# Designing an antibody Fv against a DUF302 domain-containing protein

The surface this antibody Fv covers on its target, a bacterial DUF302 domain-containing protein, is largely helical and rich in charged side chains. One helix runs through the site, accompanied by parts of other helices, short loops and the C-terminal tail. All structures and binding effects described here are computed predictions, not measurements.

Target sequence: MNYAYEEKSTQSFEDTLHTLKEAIADNAFGVLYEVNLKDKITSKGFDFDSNFTVLDVCNPKLAKDFLDKQIEVGYFLPCKVVVYEKDDSVYAGVLKPTILIDMVENHDLMGAAKEVEDILITAVKTAVKAD

Starting Fv: VH: QVQLVQSGAEVKKPGASVKVSCKAFGYTFTSQGMHWVRQAPGQGLEWVGWIHPRLDLTNYAQKFQGRVTMTRDTSISTAYMELSRLRSDDTAVYYCARGKQGRRNLAIWGQGTMVTVSS VL: DIQMTQSPSSVSASVGDRVTIACRASESIETFLNWYQQRPGKAPQLLIHAASKLQSGVPSRFSGSGSGTDFTLTINSLQPEDFATYYCQQSKELPFTFGGGTKLEIK

Structure prediction before any mutation:
């Protein structure tokens, strides 16, 4: 998939999510919003068996730097990372900032977007491994 | 083997500054944040701050804000903590520490640097 | 800031005893809690992360439990090398904060 980086986890859904939150925070990002789509869908009476947690993550200084250069980048903020279940496996992933920035056609932001993407990919790589 | 090696003990007078170094071995220095923790003689552990070497971002405990500066030199895989306007109650062992595999647990610690502040 | 309250501040025990150390957070930290052992003159060593997960190489006589605000470190069948000071620490948010420590002394 070209829009996201993901890896299969060797840990449970809960342990993967816990480790992902740690790795995000160790890389200077805060979690602004967390939702498990399974919980949301089933709370309304619809069937959905797979955990899918979305985390909206942000470093305010980095967000400010992007927005100061091009306010329309705000359509793509905050960054999204996920942990989900598929076919008896657990995955962690990140929506690629570089794909999103390419859509606004501002090459001056691509270097910074790549740095953010590499950091969040590192967080995903940490989250998918047991200690 | 991952290892953190700190600079040697320092004796300072009140009002002076101290700069403690922490050299990293056995891992990619820019891949992980570095924490600083201190311990006064006979006392508990106290978090001082953190630096992300790749982004050069910092976060300091409120009591040290305005007196502490954390920096790094990525070319020699070394982090620094500088504490200014030293007081006698800054006497402590200062540790650098990092998480194993980029986690927020402090699994790997330097040997500590004793900083003594006396008149 | 999240305050960590640790009890007791010291405990005397004999080899073979079971020892329990408590740690309480001022607000929920979920399971973002670590336990450290520190011998005199040495840097702290990580024992347990994520409230209950033993660090590689840590003996199975150590265990951690709890979530939210109340956490426990238990040492089953105390050994001579376990006489040290123990600290809890929350890692949910910066600044990291530590409990005041529990000194485990031989009776």
């Amino acid at each position: 998939m070209n829009y996201a980086y993901e890896e299969k986890s060797t840990q449970s859904f809960e342990d993967t999510l816990h480790t992902l939150k740690e790795a995000i925070a160790d890389n200077a990002f805060g979690v602004l919003y967390e939702v498990n789509l399974k919980d949301k869908i089933t709370s309304k009476g619809f069937d959905f068996d797979s955990n899918f947690t979305v985390l909206d993550v942000c470093n305010p200084k980095l967000a400010k730097d992007f927005l100061d250069k091009q306010i329309e980048v705000g359509y793509f903020l905050p960054c999204k990372v996920v942990v989900y279940e598929k076919d008896d496996s657990v995955y962690a992933g990140v929506l690629k900032p570089t794909i999103l920035i390419d859509m606004v056609e501002n090459h001056d932001l691509m270097g910074a977007a790549k740095e953010v993407e590499d950091i969040l990919i590192t967080a995903v790589k940490t989250a998918v491994k047991a200690d | 083997q991952v290892q953190l090696v700190q600079s040697g003990a320092e004796v300072k007078k009140p009002g002076a500054s101290v700069k403690v170094s922490c050299k990293a071995f056995g891992y990619t220095f820019t891949s992980q944040g570095m924490h600083w923790v201190r311990q006064a003689p006979g006392q508990g552990l106290e978090w001082v701050g953190w630096i992300h070497p790749r982004l050069d971002l910092t976060n300091y405990a409120q009591k040290f804000q305005g007196r502490v500066t954390m920096t790094r030199d990525t070319s020699i895989s070394t982090a620094y903590m500088e504490l200014s306007r030293l007081r006698s109650d800054d006497t402590a062992v200062y540790y650098c520490a990092r998480g194993k595999q980029g986690r927020r647990n402090l699994a790997i610690w330097g040997q500590g640097t004793m900083v003594t502040v006396s008149s | 800031d999240i305050q960590m309250t640790q009890s007791p501040s010291s405990v005397s025990a004999s080899v073979g005893d079971r020892v329990t150390i408590a740690c309480r957070a001022s607000e929920s930290i979920e399971t973002f809690l670590n336990w450290y052992q520190q011998r005199p003159g040495k840097a702290p060593q990580l024992l347990i992360h994520a409230a209950s997960k033993l660090q590689s190489g840590v003996p199975s006589r150590f265990s951690g439990s709890g979530s939210g605000t109340d956490f426990t470190l238990t040492i089953n069948s105390l050994q001579p090398e376990d006489f040290a000071t123990y600290y809890c620490q929350q890692s949910k948010e910066l600044p990291f904060t530590f409990g005041g420590g529990t000194k485990l002394e031989i009776k």

Numbering runs sequentially along each chain and follows no antibody scheme. Each variant is built on the best design so far, the incumbent, and compared with it.

## The light-chain edge and the target's tail

Light-chain H49Y: predicted binding holds about steady versus the incumbent. This framework histidine lies against target Asp131 and hydrogen-bonds to it, and tyrosine does the same. One polar ring apparently stands in for the other, and His49 stays.

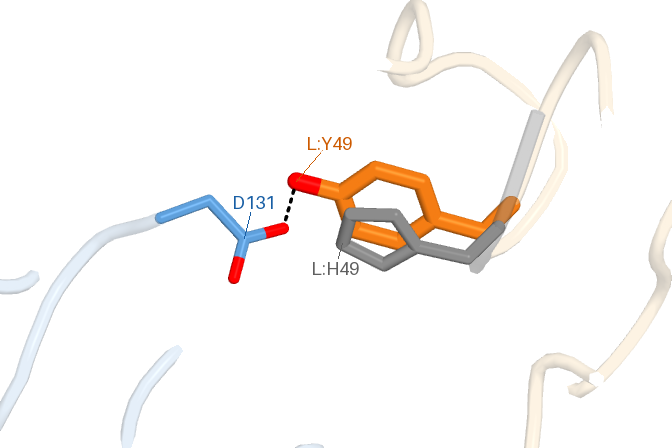
Light-chain H49Y beside target Asp131, with the old side chain in gray, the new one in orange and the target in blue. Only one of the repeated predictions is pictured each time, with dashes for its possible hydrogen bonds; the description keeps to bonds found in a majority of the models.

The light-chain A50L substitution sharply reduces predicted affinity. Ala50, in CDR-L2, only grazes target His18, and with leucine the Fv cannot be placed reliably on the target. The branched side chain may fit poorly, but there are no dependable contacts to confirm that.

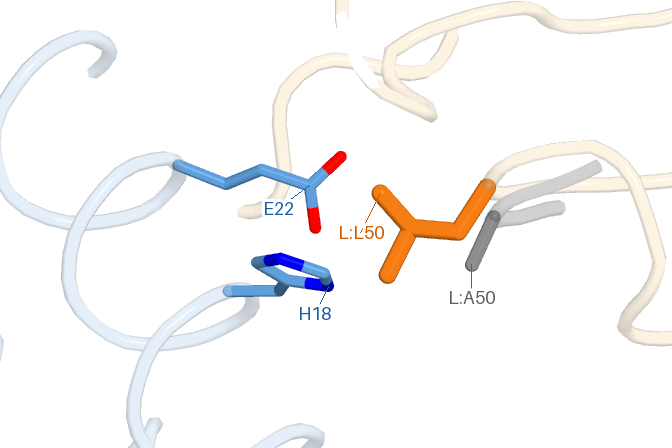
Light-chain A50L near target His18 and Glu22.

As for heavy-chain R103T with light-chain A50Q, this variant is expected to bind much like the incumbent. Arg103, in CDR-H3, rests against target Thr19, forms a salt bridge with target Asp131 and hydrogen-bonds to the backbone of target Lys129. Threonine trades all that for packing against target Glu22, and heavy-chain Arg54 loses its salt bridge to target Asp118.

Meanwhile, light-chain Gln50 hydrogen-bonds to target Asp15 and lies against target His18, so this position can accept something larger than alanine. Gains and losses may cancel, and neither change is kept.

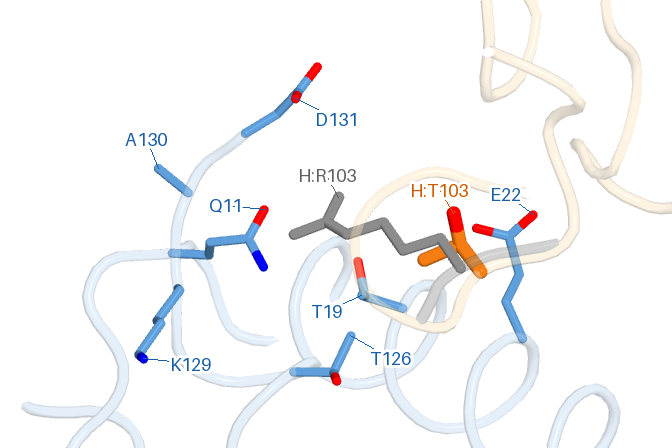
Heavy-chain R103T among target Thr19, Glu22, Lys129 and Asp131.

## CDR-H2 and the loops around target Ala28

Against the target, the heavy-chain L57E form is predicted to perform better than the incumbent. Leu57 leans on target Lys61, whereas glutamate hydrogen-bonds to target Asn59. Elsewhere, heavy-chain Lys100 gains a salt bridge to target Asp131. A hydrogen-bond acceptor plausibly suits this polar patch better than a hydrocarbon does, although no salt bridge to Lys61 appears. Glu57 is carried forward.

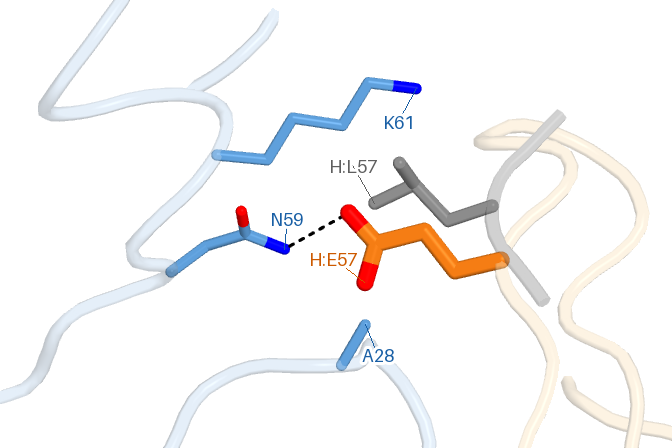
Heavy-chain L57E with target Ala28, Asn59 and Lys61.

From what the model says, heavy-chain H52Q likely enhances binding. His52 touches target Asn27 and hydrogen-bonds to it. Glutamine gives up the bond but lies across both Asn27 and Ala28 of the target, and heavy-chain Glu57 now meets Ala28 too. Heavy-chain Arg104 loses a hydrogen bond to the backbone of target Ala25. A closer fit around Ala28 seems to outweigh the lost bonds, and Gln52 joins the incumbent.

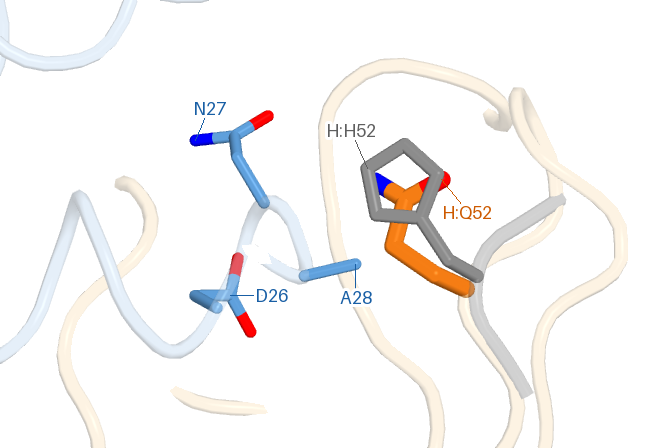
Heavy-chain H52Q with target Asp26, Asn27 and Ala28.

## Along the target helix from His18 to Asp26

The modelled interaction of the light-chain S91Y variant roughly keeps the strength of the incumbent. Ser91, in CDR-L3, hardly reaches target Glu22. Tyrosine spans target His18 and Glu22 and hydrogen-bonds to the histidine, while heavy-chain Arg103 and Arg104 pick up contacts with Glu22. However, light-chain Thr31 loses its backbone hydrogen bond to His18, and light-chain Phe32 comes away from Glu22. It looks like an even trade, and Ser91 stays.

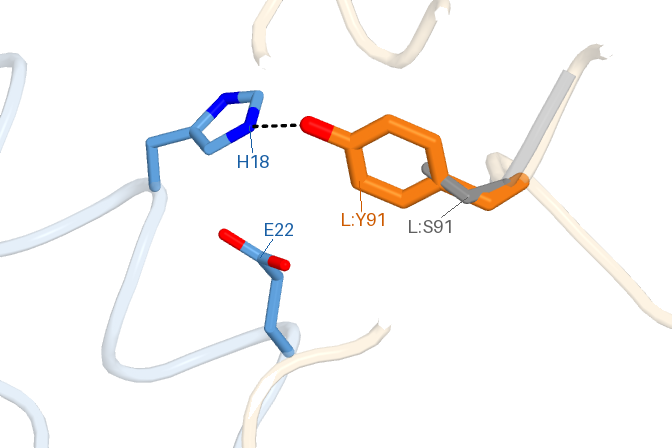
Light-chain S91Y with target His18 and Glu22.

Light-chain S91L: computed binding deteriorates badly versus the incumbent. Serine's marginal touch on target Glu22 gives way to no consistent target contact at all. Since the larger tyrosine is tolerated, size alone is an unlikely cause. Leucine may be the wrong shape, and it offers no hydrogen bond to these polar neighbors.

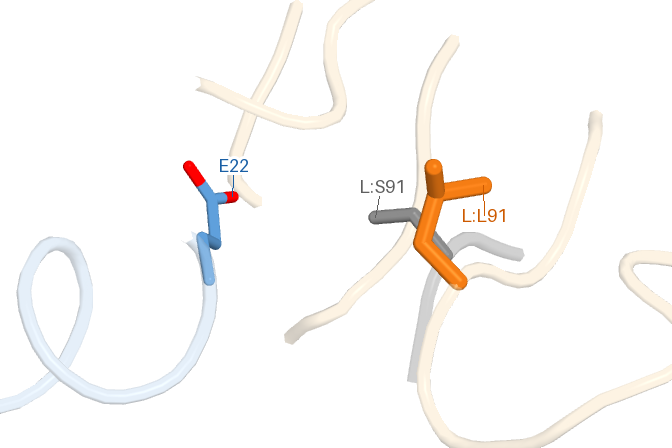
Light-chain S91L near target Glu22.

The heavy-chain G33D substitution greatly reduces predicted affinity. Gly33, in CDR-H1, hydrogen-bonds through its backbone to target Asp26. Aspartate keeps that bond but presses its own negative charge against Asp26. Three other heavy-chain residues give way: Trp50 leaves target Asp26, Arg54 loses its salt bridge to target Glu115, and Arg104 leaves target Glu22. Repulsion and crowding probably both contribute.

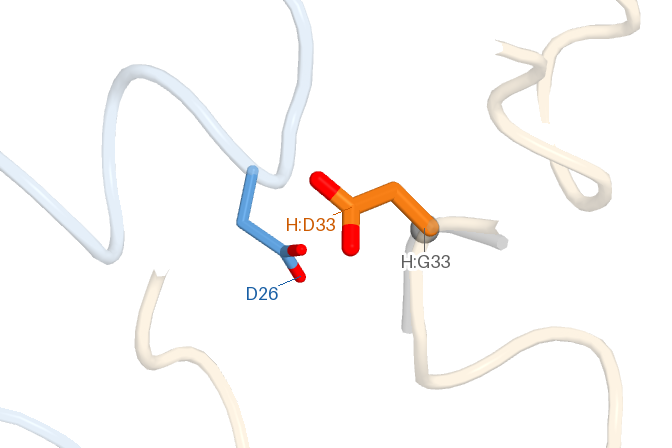
Heavy-chain G33D beside target Asp26.

With heavy-chain L55V/R103Y, the Fv is predicted to bind far more loosely. Leu55, in CDR-H2, makes a hydrophobic contact with target Ile119, which the shorter valine only brushes. Tyr103 hydrogen-bonds to target Thr19 and rests on target Glu22, but lacks arginine's hold on Lys129 and Asp131 in the target's tail. Light-chain Thr31 also loses its backbone bond to target His18. Either change could be responsible, or both.

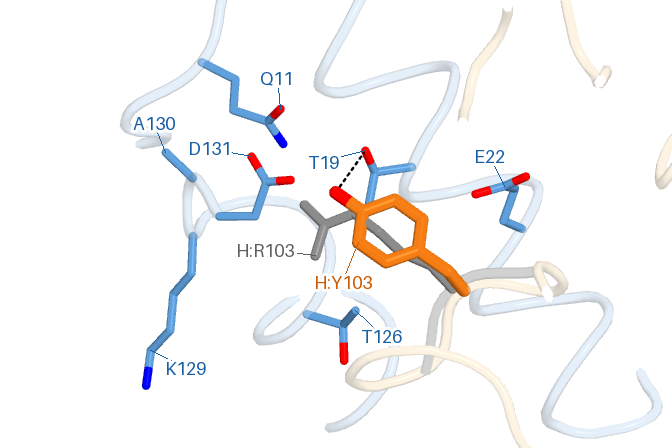
Heavy-chain R103Y among target Thr19, Glu22, Lys129 and Asp131.

Against the target, the heavy-chain G33Q form is computed to perform far worse than the incumbent. Glutamine retains glycine's backbone bond and adds hydrogen bonds to the backbone of target Ala25 and Asp26, while heavy-chain Arg103 gains one to target Thr19. Yet heavy-chain Trp50 again leaves Asp26, and heavy-chain Arg54 and Lys100 lose their salt bridges to target Glu115 and Asp131. Because a neutral side chain also does badly, lack of room seems a better general explanation than charge.

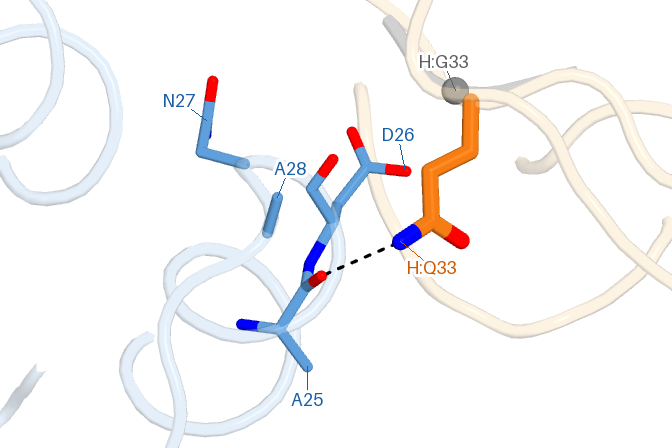
Heavy-chain G33Q with target Ala25, Asp26, Asn27 and Ala28.

According to the model, heavy-chain R104K likely diminishes binding. In CDR-H3, lysine sits against target Glu22 and Ala25 just as arginine does, and carries the same charge. The visible loss is elsewhere, in the backbone bond from light-chain Thr31 to target His18. That bond also disappears in the neutral S91Y variant, so the contacts do not really explain this result.

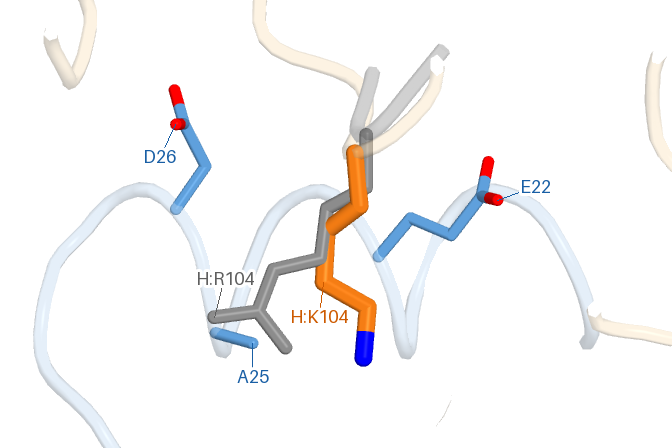
Heavy-chain R104K with target Glu22, Ala25 and Asp26.

The predicted interaction of the variant combining heavy-chain G33K with light-chain K53Y loses a great deal of strength against the incumbent. Beforehand, Gly33 bonds to target Asp26, and Lys53 in CDR-L2 forms a salt bridge with target Asp15. Afterward, the model finds no trustworthy arrangement of the complex. Crowding at position 33 would fit the earlier variants, but tyrosine also removes the charge that pairs with Asp15, so the blame cannot be divided.

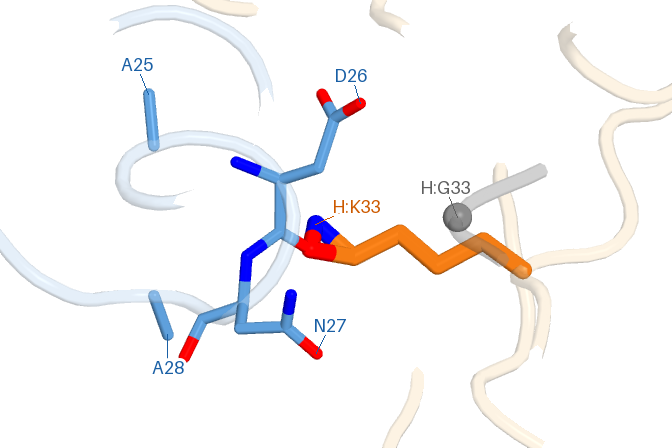
Heavy-chain G33K near target Ala25, Asp26, Asn27 and Ala28.

## CDR-H3 and its light-chain neighbors

Light-chain H49Y, now on the incumbent carrying heavy-chain H52Q/L57E: predicted binding again holds about steady. In this background His49 scarcely reaches target Asp131, while tyrosine settles against it without a hydrogen bond. The added contact seems to be worth little, and histidine is retained.

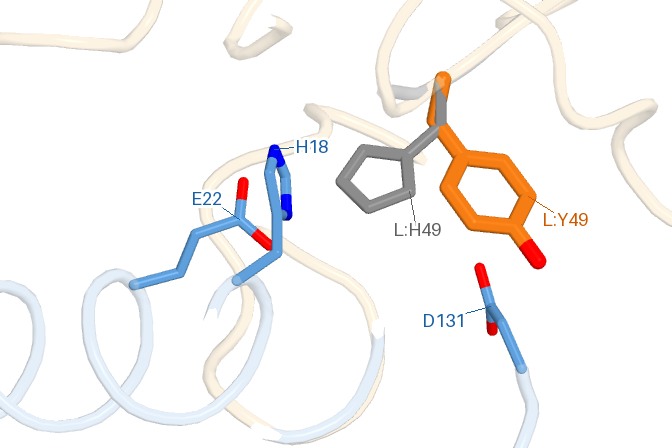
Light-chain H49Y with target His18, Glu22 and Asp131.

The paired substitution of heavy-chain R104L and light-chain S91Y enhances predicted affinity. Where Arg104 lies against target Glu22 and Ala25, leucine covers target Glu22 and Asp26 and makes a backbone hydrogen bond to Glu22. Tyr91 again replaces serine's faint contact by spanning target His18 and Glu22 and bonding to His18, and heavy-chain Arg103 also meets Glu22. In exchange, light-chain Phe32 leaves Glu22, and backbone bonds are lost from heavy-chain Gln101 to target Thr126 and from light-chain Thr31 to His18.

S91Y alone is neutral on this same incumbent, so adding Leu104 makes the difference, though whether it needs the tyrosine is untested. Acidic side chains have carbon stems, and leucine may fit against these better than a long, flexible cation does. Both changes are carried forward.

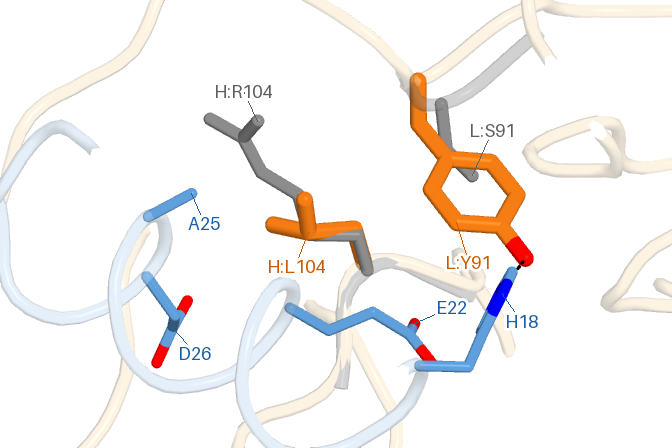
Heavy-chain R104L and light-chain S91Y with target His18, Glu22, Ala25 and Asp26.

## The end of the helix around target Asn27

As for heavy-chain W50R/L104A, this variant is expected to bind much more loosely. Trp50, in CDR-H2, covers target Asp26 and Ala28. Arginine instead touches target Asn27 and hydrogen-bonds to the target backbone at Asp26 and Asn27. Ala104 keeps the backbone bond to target Glu22 but none of leucine's packing.

Nearby, heavy-chain His35 and Gln52 gain hydrogen bonds to target Asp26 and Asn27, respectively. Gln52 shifts its packing from Asn27 and Ala28 to target Ile119, and heavy-chain Glu57 also leaves Ala28. The new polar bonds apparently cannot repay the lost packing, although neither change is tested alone.

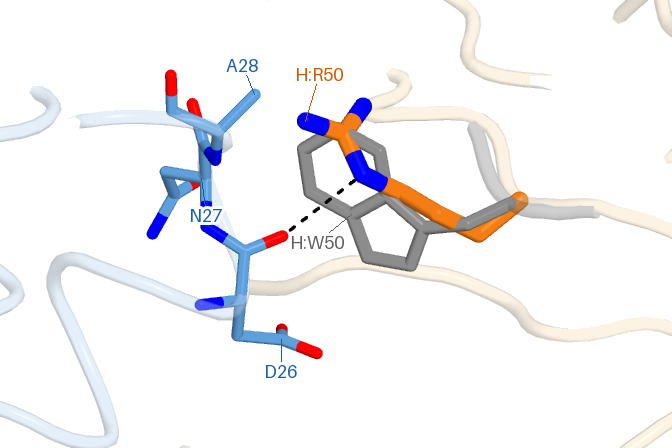
Heavy-chain W50R with target Asp26, Asn27 and Ala28, the old binder overlaid on the new pose.

Against the target, the heavy-chain Q52R form is predicted to perform about on a par with the incumbent. Glutamine lies on target Asn27 and Ala28, whereas arginine lies on target Asp26 and Ala28 and bonds to the backbone of target Ala25. In the heavy chain, Trp50 shifts from Ala28 to Ala25, Leu55 picks up Ala28, Leu104 leaves Asp26, and Arg54 loses its salt bridge to target Glu115. The rearrangement seems to balance out, so Gln52 stays.

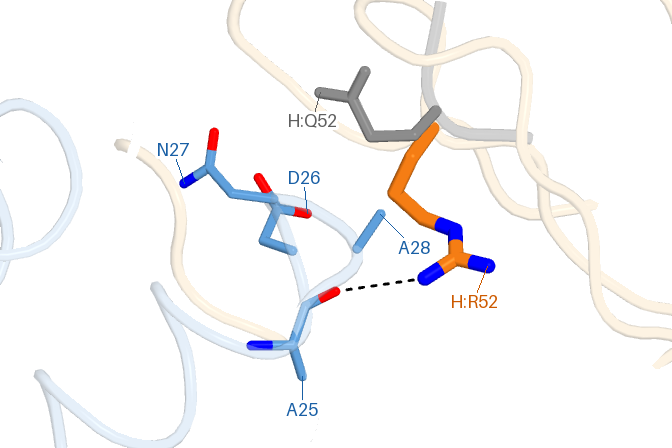
Heavy-chain Q52R with target Ala25, Asp26, Asn27 and Ala28.

## The interface as a whole

The best design overall carries heavy-chain H52Q/L57E/R104L and light-chain S91Y. Its predicted binding is far better than that of the starting Fv, and its interface is modelled with confidence.

Its sequence: VH: QVQLVQSGAEVKKPGASVKVSCKAFGYTFTSQGMHWVRQAPGQGLEWVGWIQPRLDETNYAQKFQGRVTMTRDTSISTAYMELSRLRSDDTAVYYCARGKQGRLNLAIWGQGTMVTVSS VL: DIQMTQSPSSVSASVGDRVTIACRASESIETFLNWYQQRPGKAPQLLIHAASKLQSGVPSRFSGSGSGTDFTLTINSLQPEDFATYYCQQYKELPFTFGGGTKLEIK

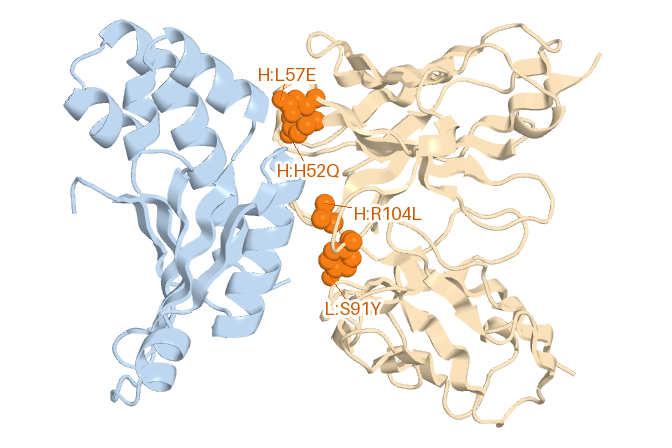
The whole final complex, with the target in pale blue, the binder in pale orange and side chains that differ from the start as orange spheres.

The predictions favor a close fit around target Asp26, Asn27 and Ala28. On the heavy chain, that means glycine at 33, whose backbone bonds to Asp26, with the broad ring of Trp50 alongside. Position 52 prefers glutamine to histidine and also accepts arginine, while position 57 prefers a glutamate reaching target Asn59 to leucine. Next to these, heavy-chain Leu55 covers target Leu62 and Ile119, and heavy-chain Arg54 pairs with target Glu115.

Along the helix, the favored combination is heavy-chain Leu104 over target Glu22 and Asp26, with the polar ring of light-chain Tyr91 at target His18. Light-chain Thr31, Phe32 and Ala50 also surround that histidine. Basic residues meet the outlying acids, light-chain Lys53 at target Asp15 and heavy-chain Arg103 at the tail, though the latter can be exchanged for threonine when light-chain Gln50 accompanies it.

The predictions argue against adding a side chain at heavy-chain 33, against leucine at light-chain 50 or 91, and against lysine at heavy-chain 104. Heavy-chain L55V/R103Y and W50R/L104A are disfavored as pairs. Polar as this surface is, extra hydrogen bonds alone do not ensure better predicted binding, and the favored designs keep the packing at the end of the helix intact.